Side-chain edits in a minibinder against a Micrococcales protein

The target is a pyridoxamine 5'-phosphate oxidase N-terminal domain-containing protein from Micrococcales, and the binder is a helical minibinder of 82 residues. All structures and binding effects described here come from computation rather than measurement.

Target sequence: MSDLLALGDVHFILLTTYRKNGEGVGTPVWVARDGDSLVVFTPSGTAKLKRLRHTSRVEVVECGRRGKVADGAVPVQATASIETDQGSVENVAALLKAKYGLEFRLFMAVESVASFVRRKPKAPRVAIRITAA

Starting binder: SEDEEELEEFKAEAEELFANATSKQIVKLLASILKKIIKLLKRFAKLGKKDKKLKKIIFRYVSYLVSLMKENYGGYAEDYFN

In silico complex, binder last:
């Protein structure tokens, strides 16, 4: 199994996307494996999606829930593509639900309740597919 | 009020747990707070959605739960709750 695909089993990856000036911005995300890819989802309109429109280059590495990366960890170079169709988003949601179980259900429930109380509509989800560089 | 005192108890529990908690213990706390919010929403609806004090308490609970989601899930949660 490749170094990239092995990351499909970790709790969080730090997904680094790049600004036009070359600066990397790392964000911790949940991740699942889908065949030869890793998949994540994120709300539409986020800065990481804007960065991916400039360049598909990403780095990924295991991290803790707050983004901490172990000393000596070597990021994996990869390519990310944005998938907006409903089928892709539902597939990623199903894979994340299978992997994260109660955490996934809790996260979605909190999002729904917060959206309701705050009267702030949920942004649609977008899938990100990560493949070997 | 009793609900406000309970919120402070959740905050104290969270501070203790985030120092040393397993992922499972944190998820249990988050779920407990969510369950409390759902109870408060049901009470608010039963009272005809007119209790301004209860409405403010619900907002405080939700804001705190969102802050814990951001702390527990970092930038992942920030994208969902802004």
């Amino acid at each position: 199994m490749s170094d990239l695909l092995a990351l499909g089993d970790v709790h969080f990856i730090l997904l680094t996307t790049y600004r036009k000036n070359g600066e990397g911005v790392g964000t911790p995300v949940w991740v699942a494996r889908d065949g030869d890819s890793l998949v994540v989802f994120t709300p539409s309109g986020t800065a990481k999606l804007k960065r991916l429109r400039h360049t598909s280059r990403v780095e990924v590495v295991e991290c803790g829930r707050r983004g901490k990366v172990a000393d000596g960890a070597v990021p994996v170079q990869a390519t990310a593509s944005i998938e907006t169709d409903q089928g892709s988003v539902e597939n990623v949601a199903a894979l994340l639900k299978a992997k994260y179980g109660l955490e996934f259900r809790l996260f979605m429930a909190v999002e729904s309740v917060a959206s309701f109380v705050r009267r702030k509509p949920k942004a649609p989800r977008v899938a990100i597919r990560i493949t070997a560089a | 009020s009793e609900d406000e005192e309970e919120l402070e108890e959740f905050k104290a529990e969270a501070e203790e747990l985030f120092a040393n908690a397993t992922s499972k213990q944190i998820v249990k706390l988050l779920a407990s707070i969510l369950k409390k919010i759902i109870k408060l929403l049901k009470r608010f609806a039963k009272l005809g959605k007119k209790d301004k004090k209860l409405k403010k308490i619900i907002f405080r609970y939700v804001s705190y739960l969102v802050s814990l989601m951001k702390e527990n899930y970092g930038g992942y949660a920030e994208d969902y709750f802004n």

The binder's second and third helices lay nonpolar side chains, including L30, L34, V62 and M69, along a helical stretch of the target from E103 to R118. Binder Y73, Y76, Y80 and F81 gather around target F107. Nearby, binder E71 and D79 form salt bridges with target R66 and K48, respectively. Each variant carries one edit to the binder and is compared with the parent, meaning the best design so far.

1. The variant with N to E at position 72 is predicted to bind about as strongly as the parent. In helix 3, the asparagine hydrogen-bonds to target R65. Glutamate makes a backbone hydrogen bond to that residue, as does binder E71, but it also brings negative charge near target E103. These effects may offset each other, and the edit is left behind.

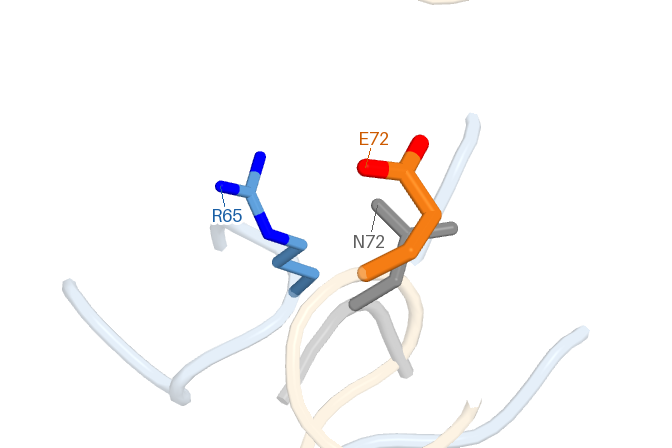
N to E at position 72 beside target R65, with the old side chain gray, the new one orange and the target blue. Each close-up shows one of several predicted models, with close polar atoms joined by dashes; the discussion ignores those that don't recur across predictions.

2. So here's the deal with A to L at position 31: predicted binding is about the same. This helix 2 alanine only grazes target L106, whereas leucine rests against it. Binder L34 meanwhile loses contact with target A109, so packing may simply be redistributed. Alanine stays.

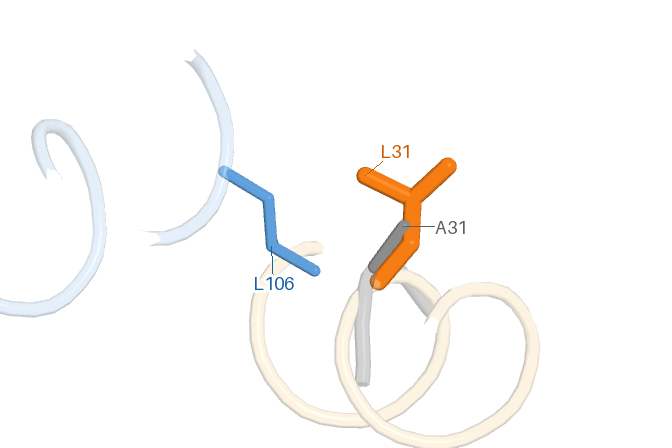
A to L at position 31, with target L106.

3. Modelled binding, given Y to I at position 80, stays level. The tyrosine in helix 4 hydrogen-bonds to the backbone of target F41 and lies against target F41, P43, F107, E111 and R125. Isoleucine keeps only P43, F107 and E111, and binder E71 loses its salt bridge. The retained packing may be what matters most here. The parent is unchanged.

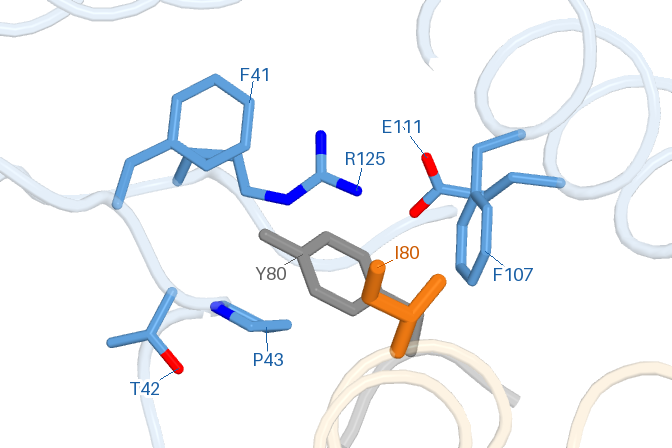
Y to I at position 80, with target F41, P43, F107, E111 and R125.

4. The variant with V to F at position 66 is predicted to bind less strongly. Valine in helix 3 touches target R118, and phenylalanine also reaches target V110 and A114. However, binder L34, V62 and F59 lose their respective contacts with target V110, A114 and R118. The ring seems to crowd out neighbors that already cover this surface, so valine stays.

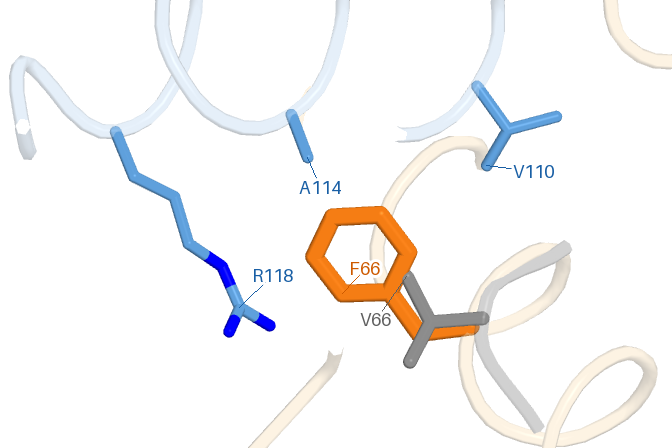
V to F at position 66, with target V110, A114 and R118.

5. Here's the deal with Y to F at position 73: the variant is predicted to bind better. The helix 3 tyrosine sits among target F12, W30 and F107 and hydrogen-bonds to target E103. Phenylalanine, which lacks the hydroxyl, keeps only F12 and F107. The contacts alone do not explain the gain, though burying a hydroxyl among these rings may cost more than its hydrogen bond repays. This variant becomes the parent.

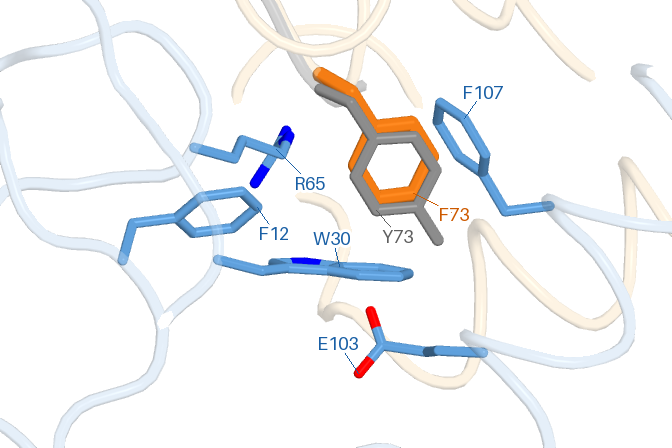
Y to F at position 73, with target F12, W30, E103 and F107.

6. Computed binding, given V to W at position 66, drops sharply. Tryptophan trades valine's contact with target R118 for one with target A114, while binder V27 and F73 lose touch with target L102 and F12. Together with the phenylalanine result, this suggests that the site has too little room for an aromatic ring. The edit is discarded.

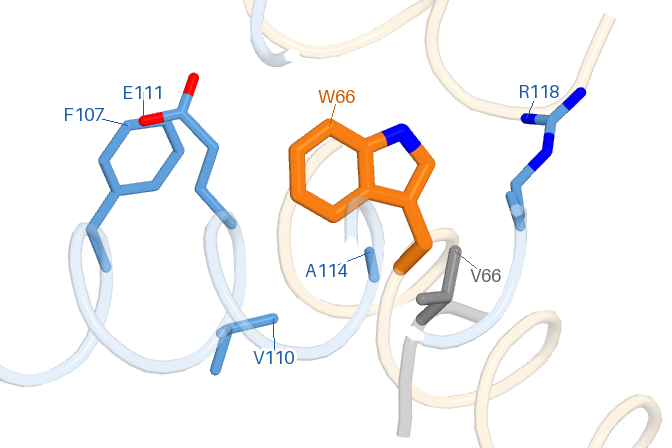
V to W at position 66, with target V110, A114 and R118.

7. The variant with M to I at position 69 is predicted to bind more weakly. Either side chain reaches from helix 3 to target F107 and V110. Elsewhere, some contacts appear and others vanish, including that of binder A77 with target F107, leaving no clear cause. Flexible methionine may fit better than isoleucine, which branches close to the backbone. Methionine is kept.

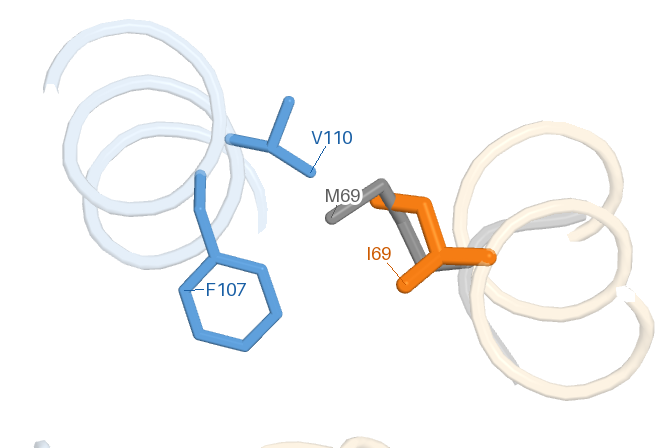
M to I at position 69, with target F107 and V110.

8. With F to Y at position 81, the variant is expected to bind the target worse. In the binder's tail, phenylalanine nestles against target F107, V110, E111 and A114 and has a backbone hydrogen bond to target R118. Tyrosine gains a hydrogen bond to the backbone of F107 but gives up A114 and R118. Its hydroxyl may shift the ring out of a snug position. Phenylalanine stays.

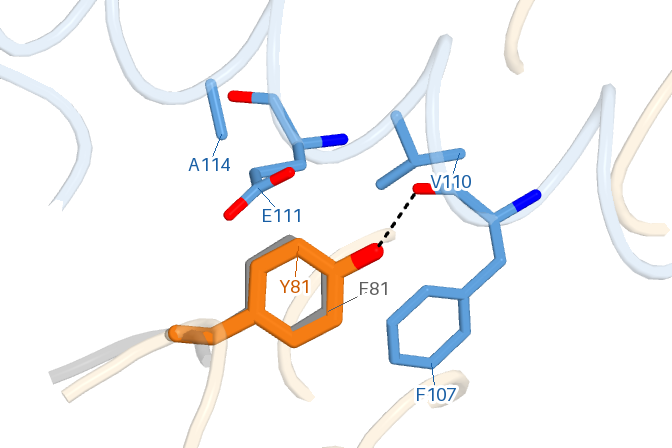
F to Y at position 81, with target F107, V110, E111 and A114.

9. Predicted binding, given N to K at position 72, rises. Lysine replaces asparagine's backbone hydrogen bond to target R65 with a salt bridge to target E103. Among other shifts, binder S23 gains a hydrogen bond to E103, and binder E71 takes up a backbone bond to R65. Since glutamate here brings no gain, complementing the charge of E103 is a plausible cause. The new parent carries both K72 and F73.

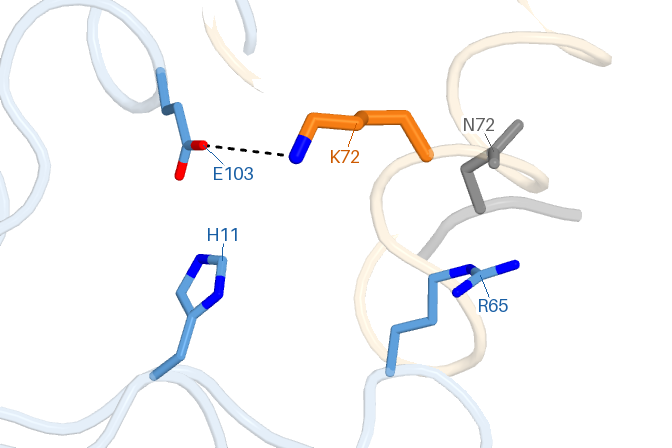
N to K at position 72, with target H11, R65 and E103.

10. The variant with F to Y at position 59 is expected to bind about as strongly as the parent. Both rings lean from helix 3 onto target V117, and tyrosine adds a hydrogen bond to its backbone. Such a bond may earn little if it merely replaces one to water. The edit is not carried forward.

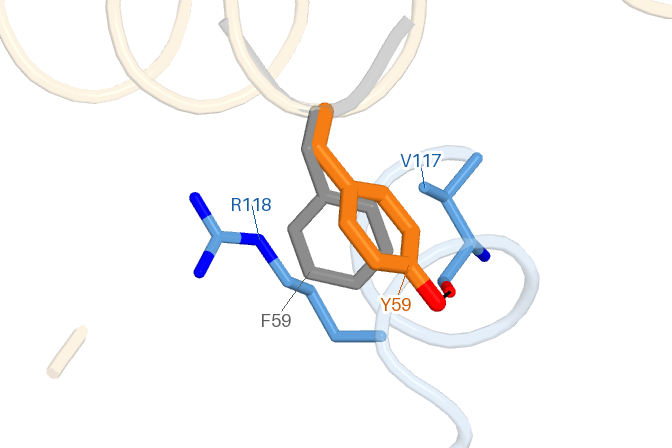
F to Y at position 59, with target V117 and R118.

11. So here's the deal with D to E at position 79: modelled binding is about the same. Either acid in helix 4 touches target P43 and forms a salt bridge with target K48. The flexible lysine can presumably accommodate both lengths. Aspartate remains.

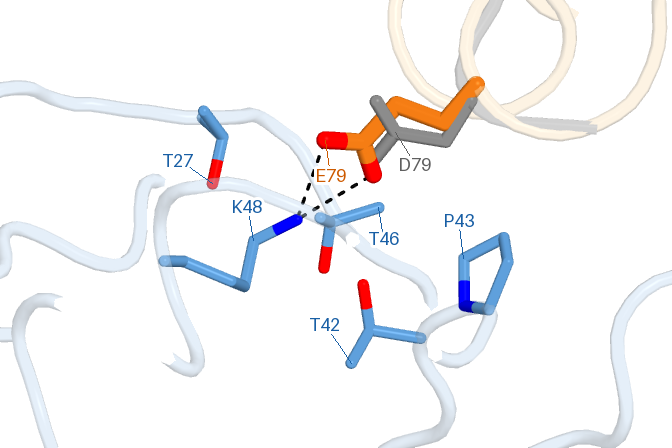
D to E at position 79, with target P43, T46 and K48.

12. Expected binding, given S to D at position 63, holds steady. Serine in helix 3 only brushes target R118, while aspartate forms a salt bridge with it. The cost of drawing both charges away from water may cancel their attraction. The parent keeps serine.

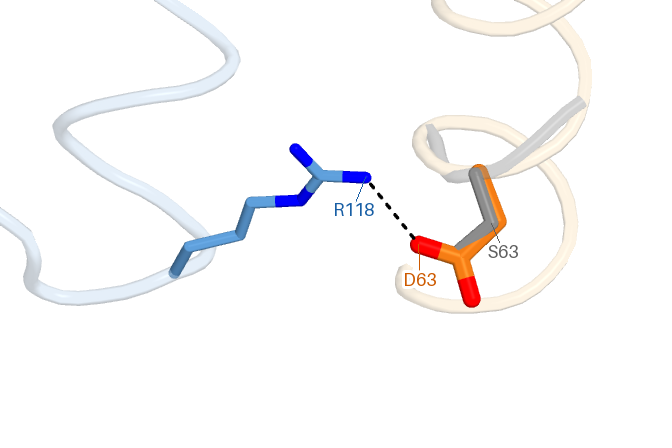
S to D at position 63, with target R118.

13. The variant with K to G at position 49 is predicted to bind about as well as the parent. Neither residue in this loop makes lasting contact with the target. Binder Y80 gains a hydrogen bond to the backbone of target F41, without evident benefit. Lysine stays.

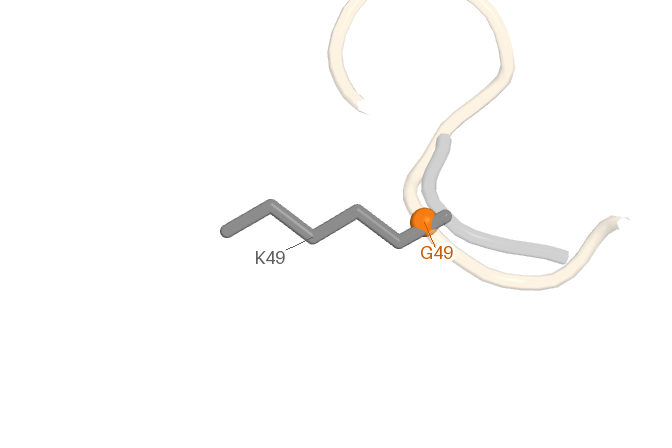
K to G at position 49, with no target residue near enough to draw.

14. Here's the deal with F to H at position 59: computed binding hardly changes. Histidine is smaller and more polar than phenylalanine, yet it still rests on target V117. A strongly hydrophobic ring appears unnecessary here, and the parent is unchanged.

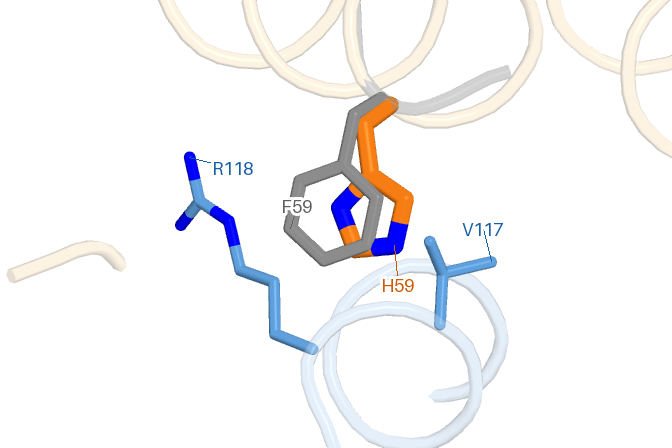
F to H at position 59, with target V117 and R118.

15. Predicted binding, given F to N at position 59, stays level. Asparagine keeps little of the ring's contact with target V117, and binder K55 comes near the like charge of target R119. This tolerance suggests that position 59 contributes little, perhaps because binder L41, I58 and V62 also cover V117. The edit is set aside.

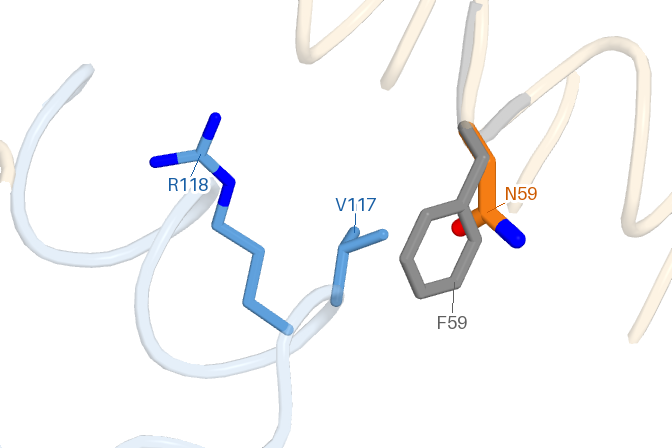
F to N at position 59, with target V117 and R118.

16. The variant with A to G at position 21 is predicted to bind more strongly. Neither residue holds a contact with the target, so direct interactions cannot explain the result. Glycine allows backbone angles that alanine disfavors, and in this loop it may help helix 2 settle, which would fit binder V27 regaining contact with target L102. G21 joins K72 and F73 in the parent.

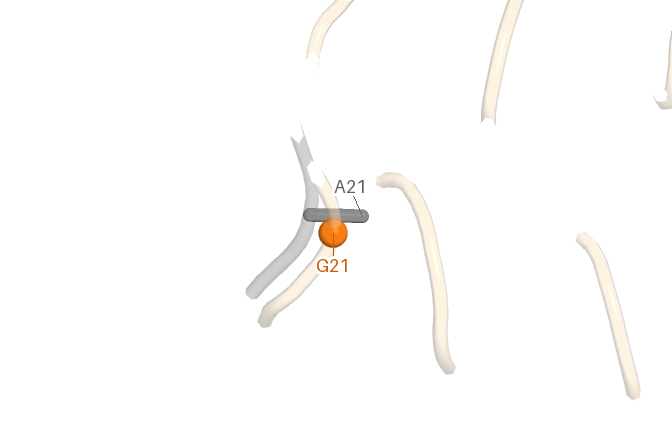
A to G at position 21, with no target residue near enough to draw.

17. With F to H at position 59, now made in the G21 parent, the variant is expected to bind about the same. Histidine keeps phenylalanine's contact with target V117 and adds a hydrogen bond to its backbone, while binder V27 loses target L102. As with tyrosine, the extra bond brings no clear advantage, and phenylalanine stays.

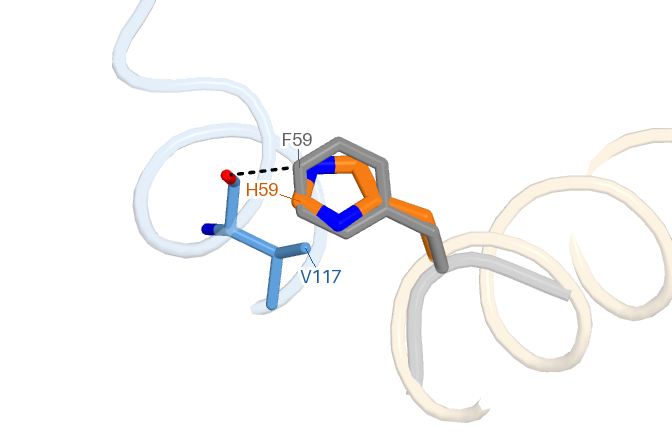
F to H at position 59, with target V117.

The best design overall is variant 16, which combines A to G at position 21, N to K at position 72 and Y to F at position 73. It is predicted to bind far better than the starting design, and its interface is modelled with confidence.

Final binder: SEDEEELEEFKAEAEELFANGTSKQIVKLLASILKKIIKLLKRFAKLGKKDKKLKKIIFRYVSYLVSLMKEKFGGYAEDYFN

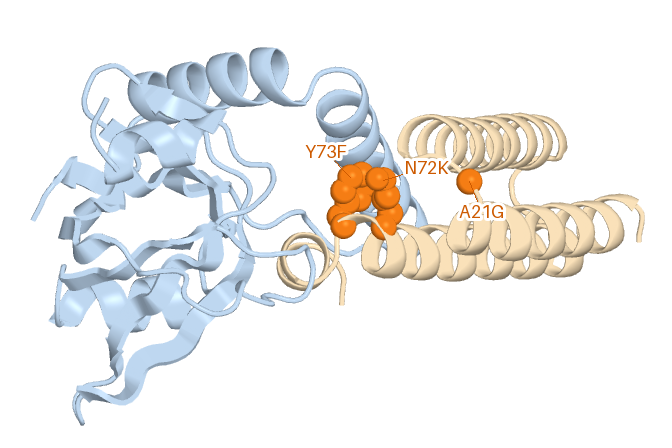
The whole final complex, with the target pale blue, the binder pale orange and the side chains that differ from the start as orange spheres.

The predictions favor a binder that covers the target's helical surface from L102 to V117 with well-fitted nonpolar side chains, here V27, L30, L34, L41, I58, V62, L65 and M69. Binder F73, Y76, Y80 and F81 surround target F107. Phenylalanine is preferred to tyrosine at positions 73 and 81, methionine to isoleucine at 69, and compact valine to an aromatic ring at 66, while position 80 also accepts isoleucine.

Around this core, the models favor lysine at binder position 72, facing target E103, and glycine in the loop at 21. Either acid at position 79 pairs with target K48, and position 59 tolerates every replacement tried. The changes to avoid are bulk at 66, branching near the backbone at 69 and ring hydroxyls at 73 or 81. An added hydrogen bond or salt bridge does not by itself improve predicted binding, so weigh each against the packing it may disturb.